Tuning an antibody Fv against a Fusarium RanBP2-type domain-containing protein

The target is a RanBP2-type domain-containing protein from the Fusarium sambucinum species complex.

Target sequence: MAPITGIIDIHKNWRCDCGTINSIAEKYCTNCKEPRKKGSHALTHNNLKIGTLGTVFTDGREHWLYDKYSVDAYNLVVAEGC

Starting Fv, numbered sequentially along each chain: VH: QVQLVQSGAEVKKPGSSVKVSCKASGYTFTYYLIHWVRQAPGQGLEWMGWIIPQNGITQYNEKFKGRVTITADKSTSTAYMELSSLRSEDTAVYYCARDDNGLDYWGQGTTVTVSS VL: DIQMTQSPSSLSASVGDRVTITCKASQNIDLYLAWYQQKPGKAPKSLISSLFILQSGVPSRFSGSGSGTDFTLTISSLQPEDFATYFCQQHDNLPSTFGQGTKVEIK

Backbone model:
């Protein structure tokens, strides 16, 4: 997986260490109130894990690391209208 | 702790079918793809296909020409691989593995021997 | 299909040696390559993911490098437990394919 500095379109949710699934728009977990951090899961709208938060820079930028198989698998499902 | 436990060894005749199970534990089964990979005696690794356990969508290595079927049962956190029309060349150890930027956890392997 | 070619097919080395194993892809696979260790009678064990991240419990003497078509696994100081067969795998395109393996033997 190439380093990608942006959030890809199918990345809709993230999973906190506490287990709570949050919208990508929420930078803090809605349950435990902790910020997302290195190791947080990147999830599709139906919660397939597609990646992991690699780095949060001091200026707030996030570097998400996406799993090519999972991204390609999800995109195949979307392209076929499932 | 993530664990993939496979069903036991099988001895099969040519032309028959085999179905191998892979029970996952220690993680949320529907969050990760499951792959199947085989290894003939003294040989390298050969990718057979993957499944999205959440919805059952699969992709297969075309080499097997429709002989392989991969399924998953979400209620038991178990993936299955069935190989039909067995040949002596299908004698191998069959592995399931979880996808997370590569195959991060592997089952212990299931030996399938095809002989007359 | 993307062909993965490992070099060498086998090597003999002593404890403490620096060992390098190369993996060459028949086309650009970006960074989508992983490394595995396999001992006789055992399932493969993940060493390094596609982002050159050491898997949990893998010693820091293991490292990966490369991009595009040419990739290297390095063991900086070979230990007795490192005698095994090593495989690379591309996961850029289907079907996913593996290198033929490199057997590391005691000298």
């Amino acid at each position: 997986m190439a380093p990608i500095t942006g959030i890809i379109d199918i990345h809709k949710n993230w999973r906190c260490d506490c287990g709570t699934i949050n919208s990508i728009a929420e930078k803090y977990c809605t349950n435990c109130k902790e910020p997302r951090k290195k190791g947080s899961h990147a999830l599709t709208h139906n919660n397939l894990k597609i990646g992991t938060l690699g780095t949060v820079f001091t200026d707030g930028r996030e570097h998400w690391l996406y799993d090519k198989y999972s991204v390609d698998a999800y995109n195949l499902v979307v392209a076929e209208g499932c | 702790q993530v664990q993939l436990v496979q069903s036991g060894a099988e001895v099969k005749k040519p032309g028959s079918s085999v179905k191998v199970s892979c029970k996952a534990s220690g993680y949320t089964f529907t969050y990760y793809l499951i792959h199947w990979v085989r290894q003939a005696p003294g040989q390298g690794l050969e990718w057979m296909g993957w499944i999205i356990p959440q919805n059952g969508i699969t992709q297969y290595n075309e080499k097997f020409k429709g002989r392989v079927t991969i399924t998953a049962d979400k209620s038991t956190s178990t993936a299955y691989m069935e190989l039909s029309s067995l040949r002596s060349e299908d004698t191998a150890v069959y592995y399931c593995a979880r996808d997370d930027n590569g195959l991060d956890y592997w089952g212990q392997g299931t030996t399938v021997t095809v002989s007359s | 299909d993307i062909q993965m070619t490992q070099s060498p097919s086998s090597l003999s080395a002593s404890v403490g040696d620096r060992v390098t194993i190369t993996c060459k892809a028949s086309q650009n696979i970006d960074l989508y390559l992983a490394w595995y260790q396999q001992k006789p009678g055992k399932a493969p064990k993940s060493l390094i993911s596609s982002l050159f991240i050491l898997q949990s419990g893998v010693p820091s003497r293991f490292s990966g490098s490369g991009s595009g078509t040419d990739f290297t696994l390095t063991i900086s100081s070979l230990q007795p437990e490192d005698f095994a067969t090593y495989f690379c795998q591309q996961h850029d395109n289907l079907p996913s394919t593996f290198g033929q393996g490199t057997k590391v033997e005691i000298k």

Every structure here is modeled, so read each effect on binding as a prediction rather than a measurement.

The first variant combines heavy-chain Q54H with light-chain S50W. Gln54 hydrogen-bonds to target Asn46 and rests against it, while Ser50 has no steady contact. Is this variant predicted to hold onto the target as well as before? No, it holds on less well. The model cannot place it reliably, so contacts cannot explain the loss. The starting Fv remains the parent sequence, the best design so far and the base for the next variant.

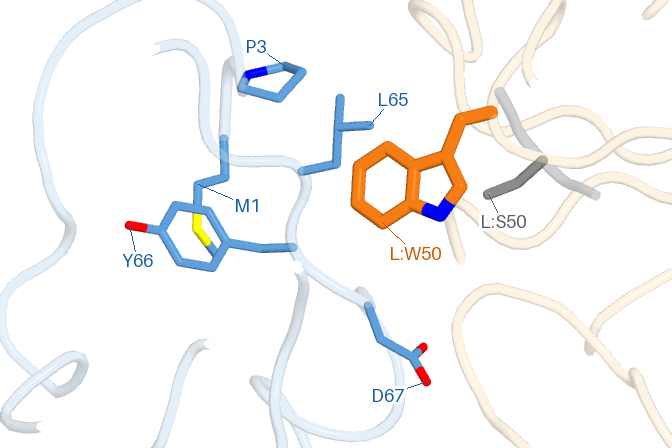
Light-chain S50W near target Leu65, Tyr66 and Asp67, with the old side chain in gray, the new one in orange and target residues in blue. These views use one predicted model apiece and draw its polar contacts as dashes; the discussion ignores those that don't recur across predictions.

Light-chain Tyr32 lies against target Lys68, and light-chain Leu51 against target Leu65. How do Y32T and L51I together affect recognition of the target? Predicted recognition suffers, and no dependable binding arrangement emerges. Threonine may be too short to replace the ring beside the lysine, though either mutation could be responsible.

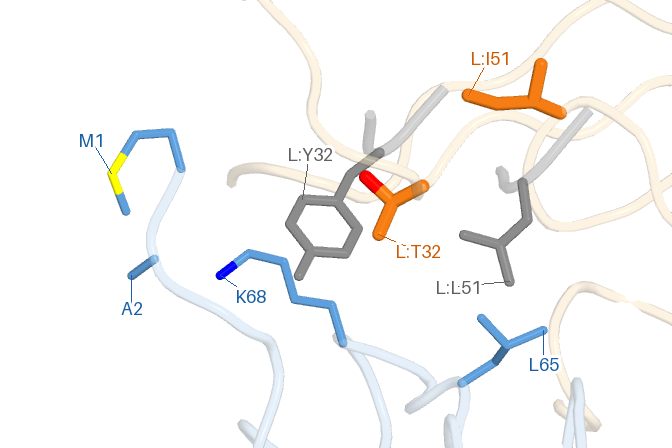
Light-chain Y32T and L51I with target Leu65 and Lys68.

Heavy-chain Leu33 nestles among target Leu48, Tyr69, Ser70 and Ala73, and heavy-chain Asp100 forms a salt bridge with target Lys49. Weaker or stronger: the binder with L33M and D100P? Weaker, the model predicts, and its placement is uncertain. Proline cannot keep the salt bridge, and flexible methionine may fit less snugly than leucine.

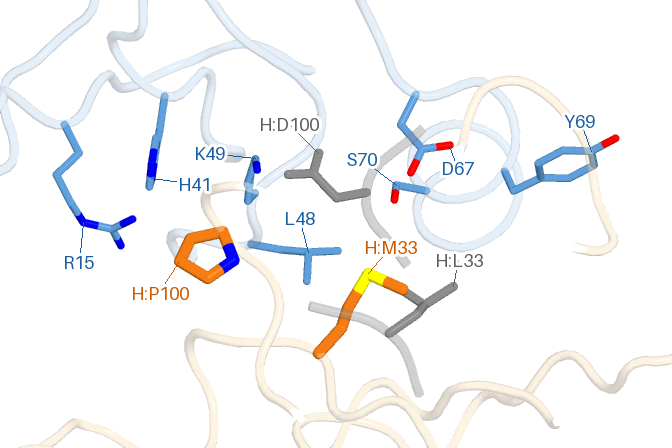
Heavy-chain L33M and D100P with target Leu48, Lys49, Tyr69 and Ser70.

Light-chain His91, in CDR-L3, sits against target Tyr69. Is the H91L variant predicted to bind better, worse or the same as the parent sequence? Better, and it becomes the new parent. Leu91 still touches Tyr69, and light-chain Asn93 gains a backbone hydrogen bond to that tyrosine, although light-chain Asp92 stops packing against target Lys68. A nonpolar leucine probably suits the aromatic ring better than a polar histidine does.

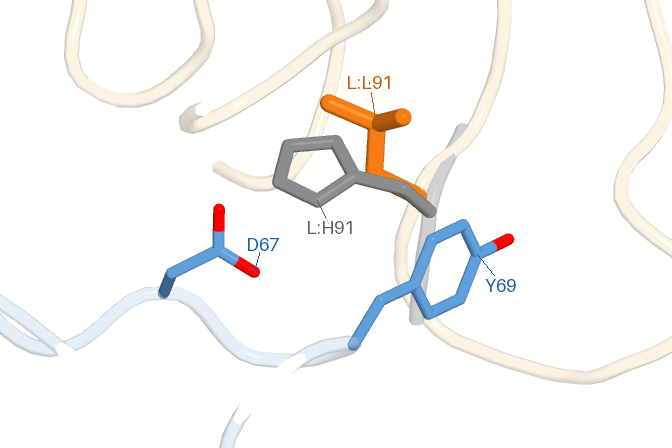
Light-chain H91L with target Asp67 and Tyr69.

Heavy-chain Thr58 only grazes target Leu76, while light-chain Asp92 holds target Lys68 through a salt bridge and a backbone hydrogen bond. Does the variant with T58V and D92P still hold on as well? No, it is predicted to hold on far less well, with no trustworthy position on the target. Proline is the likelier culprit, since it removes the charge and constrains the backbone, but it is not tested alone.

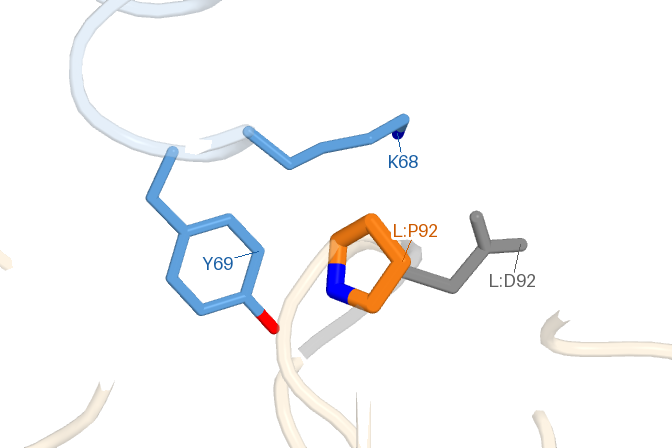
Light-chain D92P, laid onto the parent's pose, with target Lys68 and Tyr69.

Heavy-chain Asn101, in CDR-H3, touches target Asp67 and makes a backbone hydrogen bond to it, and light-chain Leu91 touches target Tyr69. What do N101K and L91I do to recognition? It suffers in the model. Lys101 hydrogen-bonds to target Thr52 and lies along Leu65 and Asp67, while Ile91 stays against Tyr69. The lysine gives up the backbone bond without gaining a salt bridge, which may account for some of the loss.

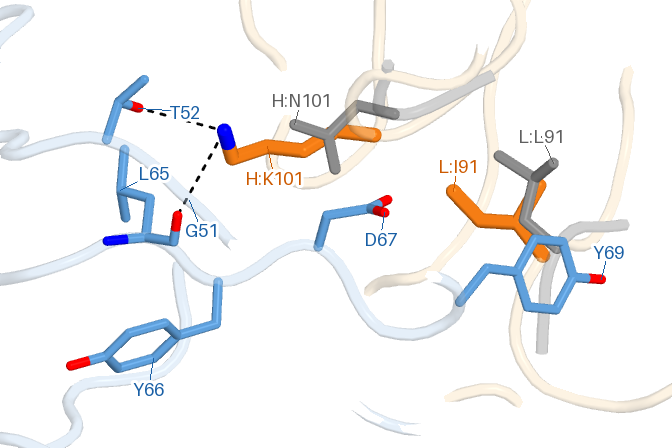
Heavy-chain N101K and light-chain L91I with target Thr52, Leu65, Asp67 and Tyr69.

Light-chain Tyr32 and Leu91 rest on neighboring target residues, Lys68 and Tyr69. Weaker or stronger: the binder with Y32E and L91W? Much weaker by prediction, with no reliable complex to inspect. Glutamate could in principle pair with the lysine, but it sacrifices an aromatic surface, and tryptophan may be too bulky for position 91.

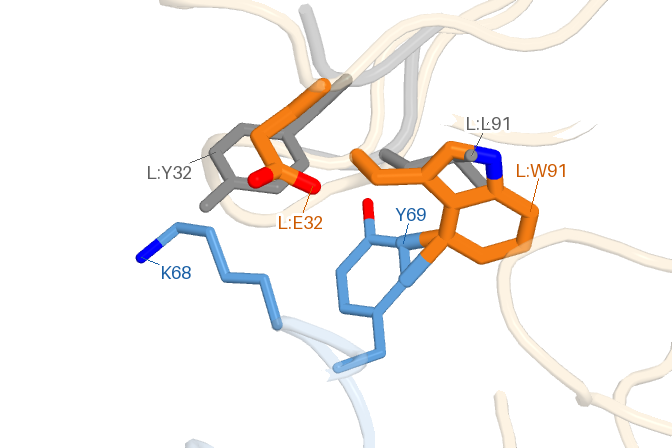
Light-chain L91W and Y32E with target Lys68 and Tyr69.

Heavy-chain Thr30 just brushes target Leu48, as heavy-chain Asn55 does target Val77. Is the variant with T30S and N55L better, worse or the same? Its predicted binding is far worse. Ser30 has no steady contact, Leu55 settles against Val77, and light-chain Asn93 loses its backbone bond to target Tyr69. Other contacts appear, including a hydrogen bond from heavy-chain Tyr31 to target Arg15, so the size of the drop is not readily explained.

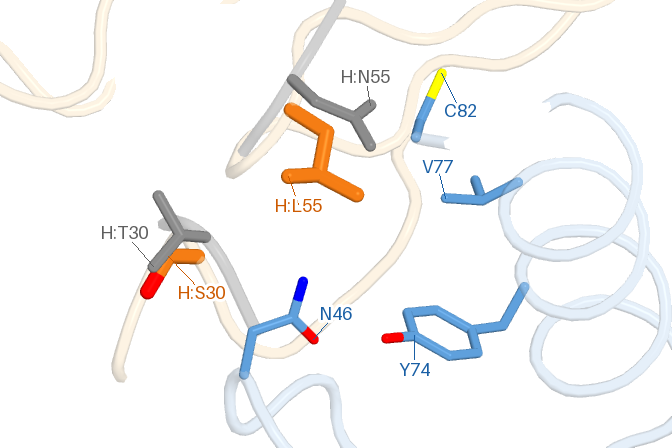
Heavy-chain N55L and T30S with target Asn46, Tyr74, Val77 and Cys82.

Light-chain Asn93 reaches target Tyr69 through a backbone hydrogen bond. Does the N93Q variant, with its longer side chain, hold on as well as the parent sequence? No, it is expected to hold on less well. Gln93 keeps the bond, and heavy-chain Asp100 no longer sits close to the like charge of target Asp67. Neither observation accounts for the result.

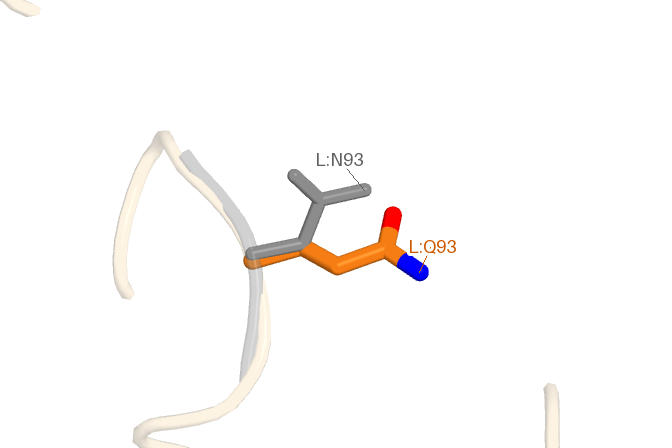
Light-chain N93Q, with no target residue near enough to be drawn.

In CDR-H1, heavy-chain Tyr32 leans on target Lys49 and heavy-chain His35 on target Tyr69. How does recognition respond to Y32N and H35E? It is predicted to suffer. Asn32 hardly reaches Lys49, and although Glu35 still touches Tyr69, light-chain Gln90 and Asn93 lose their backbone bonds to it. Heavy-chain Tyr31 gains contacts with target His41 and Lys49, but these may not offset the disturbance around Tyr69.

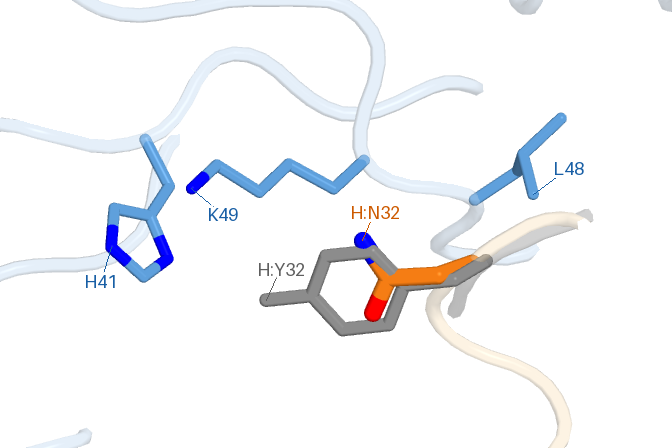
Heavy-chain Y32N with target His41, Leu48 and Lys49.

Heavy-chain Asn55, in CDR-H2, makes only glancing contact with target Val77, and light-chain Asp30 has no steady partner. Weaker or stronger: the binder with N55F and D30E? Stronger in the model, so both mutations join the parent sequence. Phe55 lies against target Asn46, Tyr74 and Val77, heavy-chain Tyr31 shifts its packing from target Asn47 to Lys49, and Glu30 has no steady contact. The phenylalanine plausibly covers a largely nonpolar patch that leucine reached only in part, though this pairing cannot separate its effect from that of D30E.

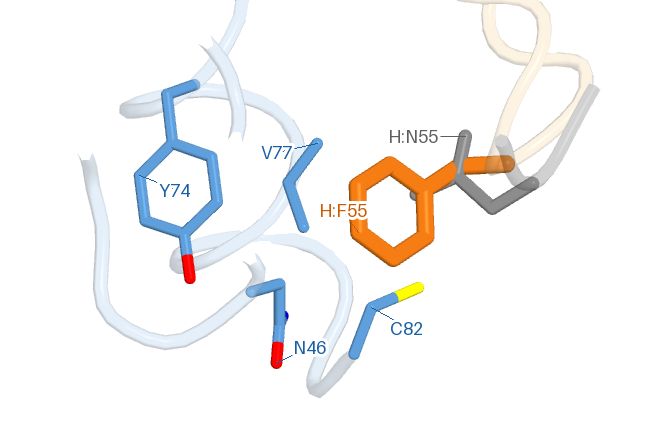
Heavy-chain N55F with target Asn46, Tyr74, Val77 and Cys82.

Heavy-chain Leu33 touches target Leu48, Tyr69, Ser70 and Ala73, and light-chain Asn93 has its backbone bond to Tyr69. Is the variant with L33Q and N93I better, worse or the same? Far worse for predicted binding. The Fv shifts on the target, Gln33 trades leucine's packing for a hydrogen bond to Ser70, and Ile93 only skims Tyr69. A polar amide seems a poor substitute in this mostly nonpolar spot, and the lost backbone bond may add to the cost.

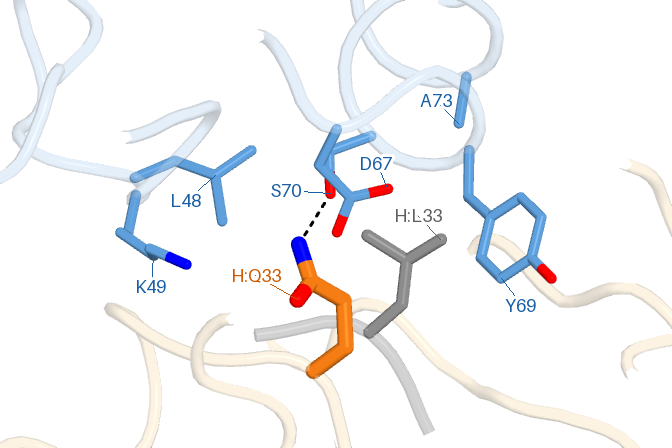
Heavy-chain L33Q with target Leu48, Tyr69, Ser70 and Ala73.

Heavy-chain Asp99 hydrogen-bonds to target Ser70 but sits near another negative charge, target Asp67. Does the D99L variant hold on as well as before? Yes, about as well by prediction, and the parent sequence keeps Asp99. Leu99 and heavy-chain Trp50 now meet target Tyr69, while heavy-chain Leu33 loses touch with it. Relief from charge repulsion may roughly cancel the loss of the hydrogen bond.

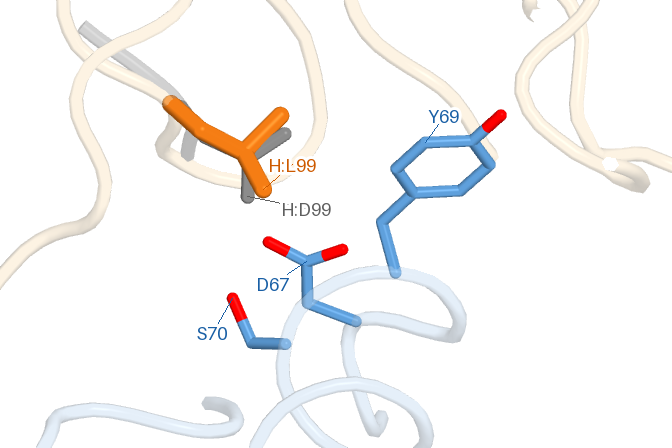
Heavy-chain D99L with target Asp67, Tyr69 and Ser70.

Heavy-chain Tyr31 hydrogen-bonds to target His41, touches Leu43 and Lys49, and pairs its backbone with that of Lys49. Light-chain Leu91 rests on target Tyr69. What is the effect of Y31F and L91F on recognition? Predicted recognition suffers badly. Phe31 keeps the backbone pairing and touches target Ile21, Leu43 and Asn47, but the bond to His41 is gone. Phe91 still meets Tyr69, while light-chain Gln90 loses its backbone bond there. The missing hydroxyl at 31 and the extra bulk at 91 could both contribute.

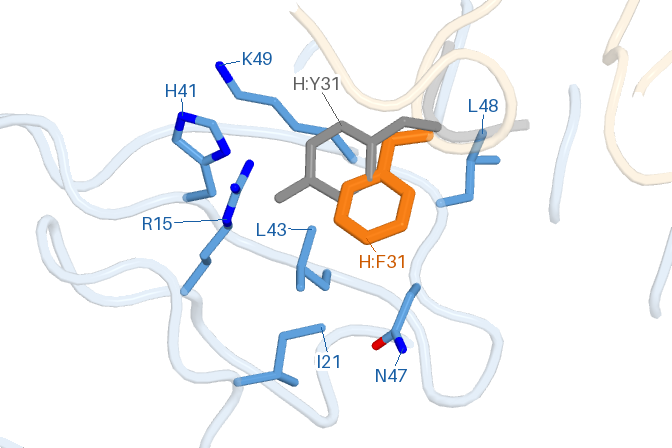
Heavy-chain Y31F with target Ile21, His41, Leu43, Asn47 and Lys49.

Heavy-chain Phe55 covers target Asn46, Tyr74 and Val77, and light-chain Leu91 contacts target Tyr69. Weaker or stronger: the binder with F55N and L91H, which restore the starting residues? Much weaker, the model predicts. The Fv moves, Asn55 scarcely reaches Val77, and His91 stays against Tyr69. Light-chain Glu30 is still present, so it evidently cannot sustain the gains without the two nonpolar residues.

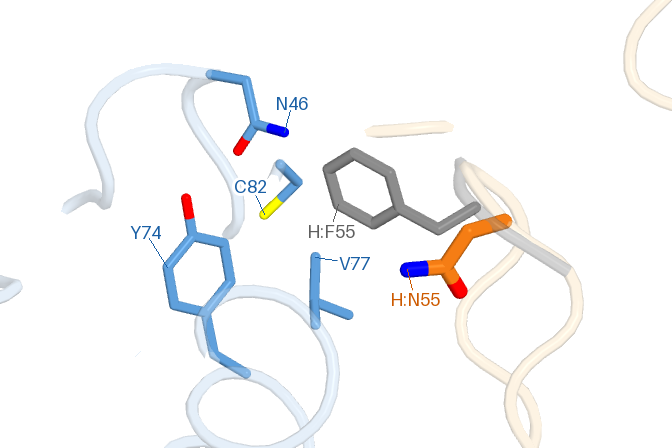
Heavy-chain F55N with target Asn46, Tyr74, Val77 and Cys82.

Heavy-chain Leu33 and His35 both border target Tyr69, and Leu33 also meets target Leu48, Ser70 and Ala73. Is the variant with L33I and H35V better, worse or the same? Worse, as modeled. Ile33 retains only Ser70, while Val35 still touches Tyr69. That tyrosine gains a hydrogen bond from heavy-chain Trp47 but loses those from the backbones of light-chain Gln90 and Asn93. Both replacements are nonpolar, which suggests that shape matters here as well as hydrophobicity.

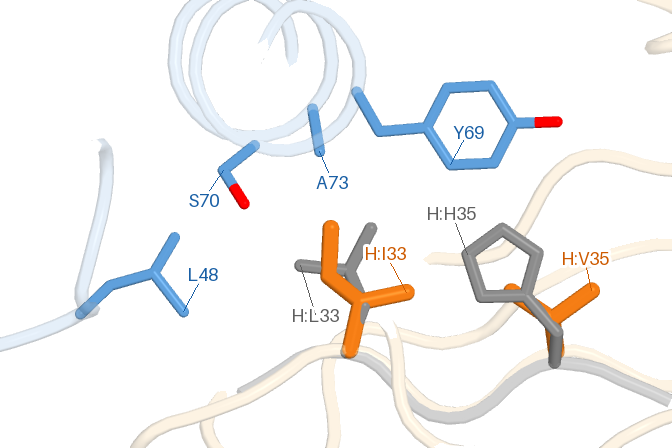
Heavy-chain L33I and H35V with target Leu48, Tyr69, Ser70 and Ala73.

Heavy-chain Tyr32 and Asp100 both engage target Lys49, one by packing and the other by a salt bridge. How do Y32P and D100W affect recognition? It is predicted to suffer greatly. Pro32 has no steady contact, Trp100 rests on target His41, and the Fv shifts, with heavy-chain Tyr31 losing its backbone pairing to Lys49. Releasing the lysine on several sides at once probably unseats this part of the interface.

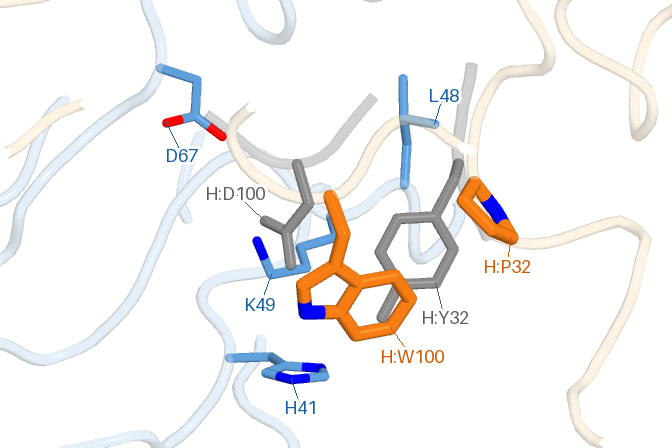
Heavy-chain D100W and Y32P with target His41, Leu48, Lys49 and Asp67.

Heavy-chain Tyr32 lies along target Lys49, and light-chain Asn93 makes a backbone bond to target Tyr69. Does the variant with Y32D and N93E hold on as well as before? Yes, and even better by prediction, so both mutations are kept. Asp32 forms a salt bridge with Lys49, and Glu93 preserves the backbone bond. Heavy-chain Tyr31 lets go of Lys49 and packs against target His41, while heavy-chain Gln54 bonds to the backbone of target Asn47 and heavy-chain Phe55 reaches target Leu48. Charge pairing is a plausible reason, since the similarly sized but neutral Asn32 hardly engaged the lysine, but neither mutation is tested alone.

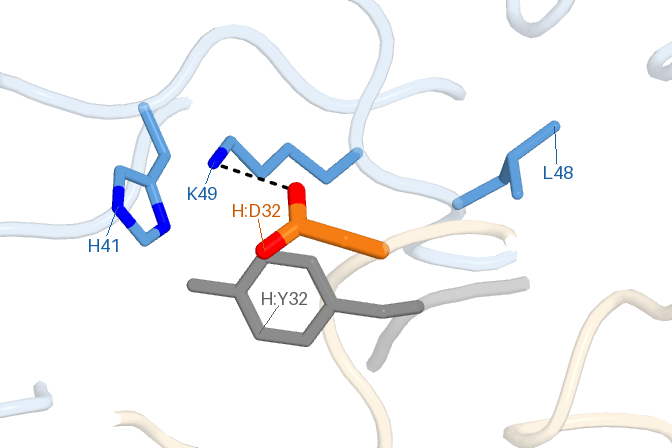
Heavy-chain Y32D with target His41, Leu48 and Lys49.

That variant is the best overall, carrying heavy-chain Y32D and N55F with light-chain D30E, H91L and N93E. It is predicted to bind far better than the starting Fv, and its interface is modeled with confidence.

Final sequence: VH: QVQLVQSGAEVKKPGSSVKVSCKASGYTFTYDLIHWVRQAPGQGLEWMGWIIPQFGITQYNEKFKGRVTITADKSTSTAYMELSSLRSEDTAVYYCARDDNGLDYWGQGTTVTVSS VL: DIQMTQSPSSLSASVGDRVTITCKASQNIELYLAWYQQKPGKAPKSLISSLFILQSGVPSRFSGSGSGTDFTLTISSLQPEDFATYFCQQLDELPSTFGQGTKVEIK

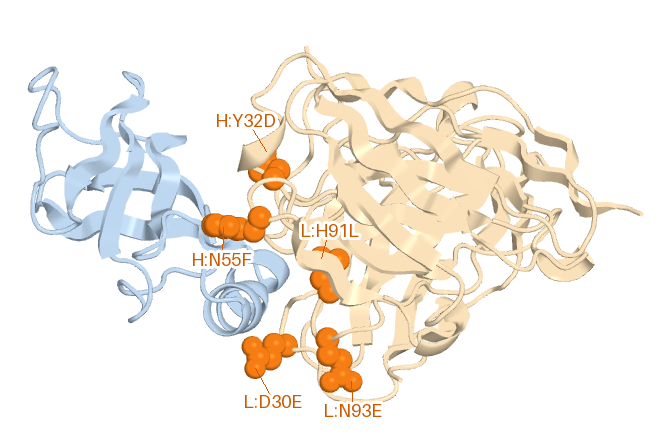
The whole final complex, with the target in pale blue, the binder in pale orange and the side chains that differ from the start as orange spheres.

The predictions favor a binder that closely surrounds target Tyr69, using heavy-chain Leu33 and His35, light-chain Leu91, Leu94 and Ser96, and backbone hydrogen bonds from CDR-L3. Leucine at light-chain 91 is the one gain traced to a single mutation. Next door, target Lys68 is served by an aromatic ring at light-chain 32 and an aspartate at light-chain 92. With less certainty, because the mutations came in pairs, the models also favor an acidic residue at heavy-chain 32 facing target Lys49 and a broad nonpolar ring at heavy-chain 55 over target Leu48 and Val77. Tyrosine at heavy-chain 31, beside target His41, looks worth keeping.

What the predictions discourage, again mostly on paired evidence, is proline at loop positions that contact the target, a large ring or isoleucine at light-chain 91, and changes in shape or polarity at heavy-chain 33 and 35. A new contact elsewhere tends not to pay off when the backbone hydrogen bonds to target Tyr69 are lost along the way.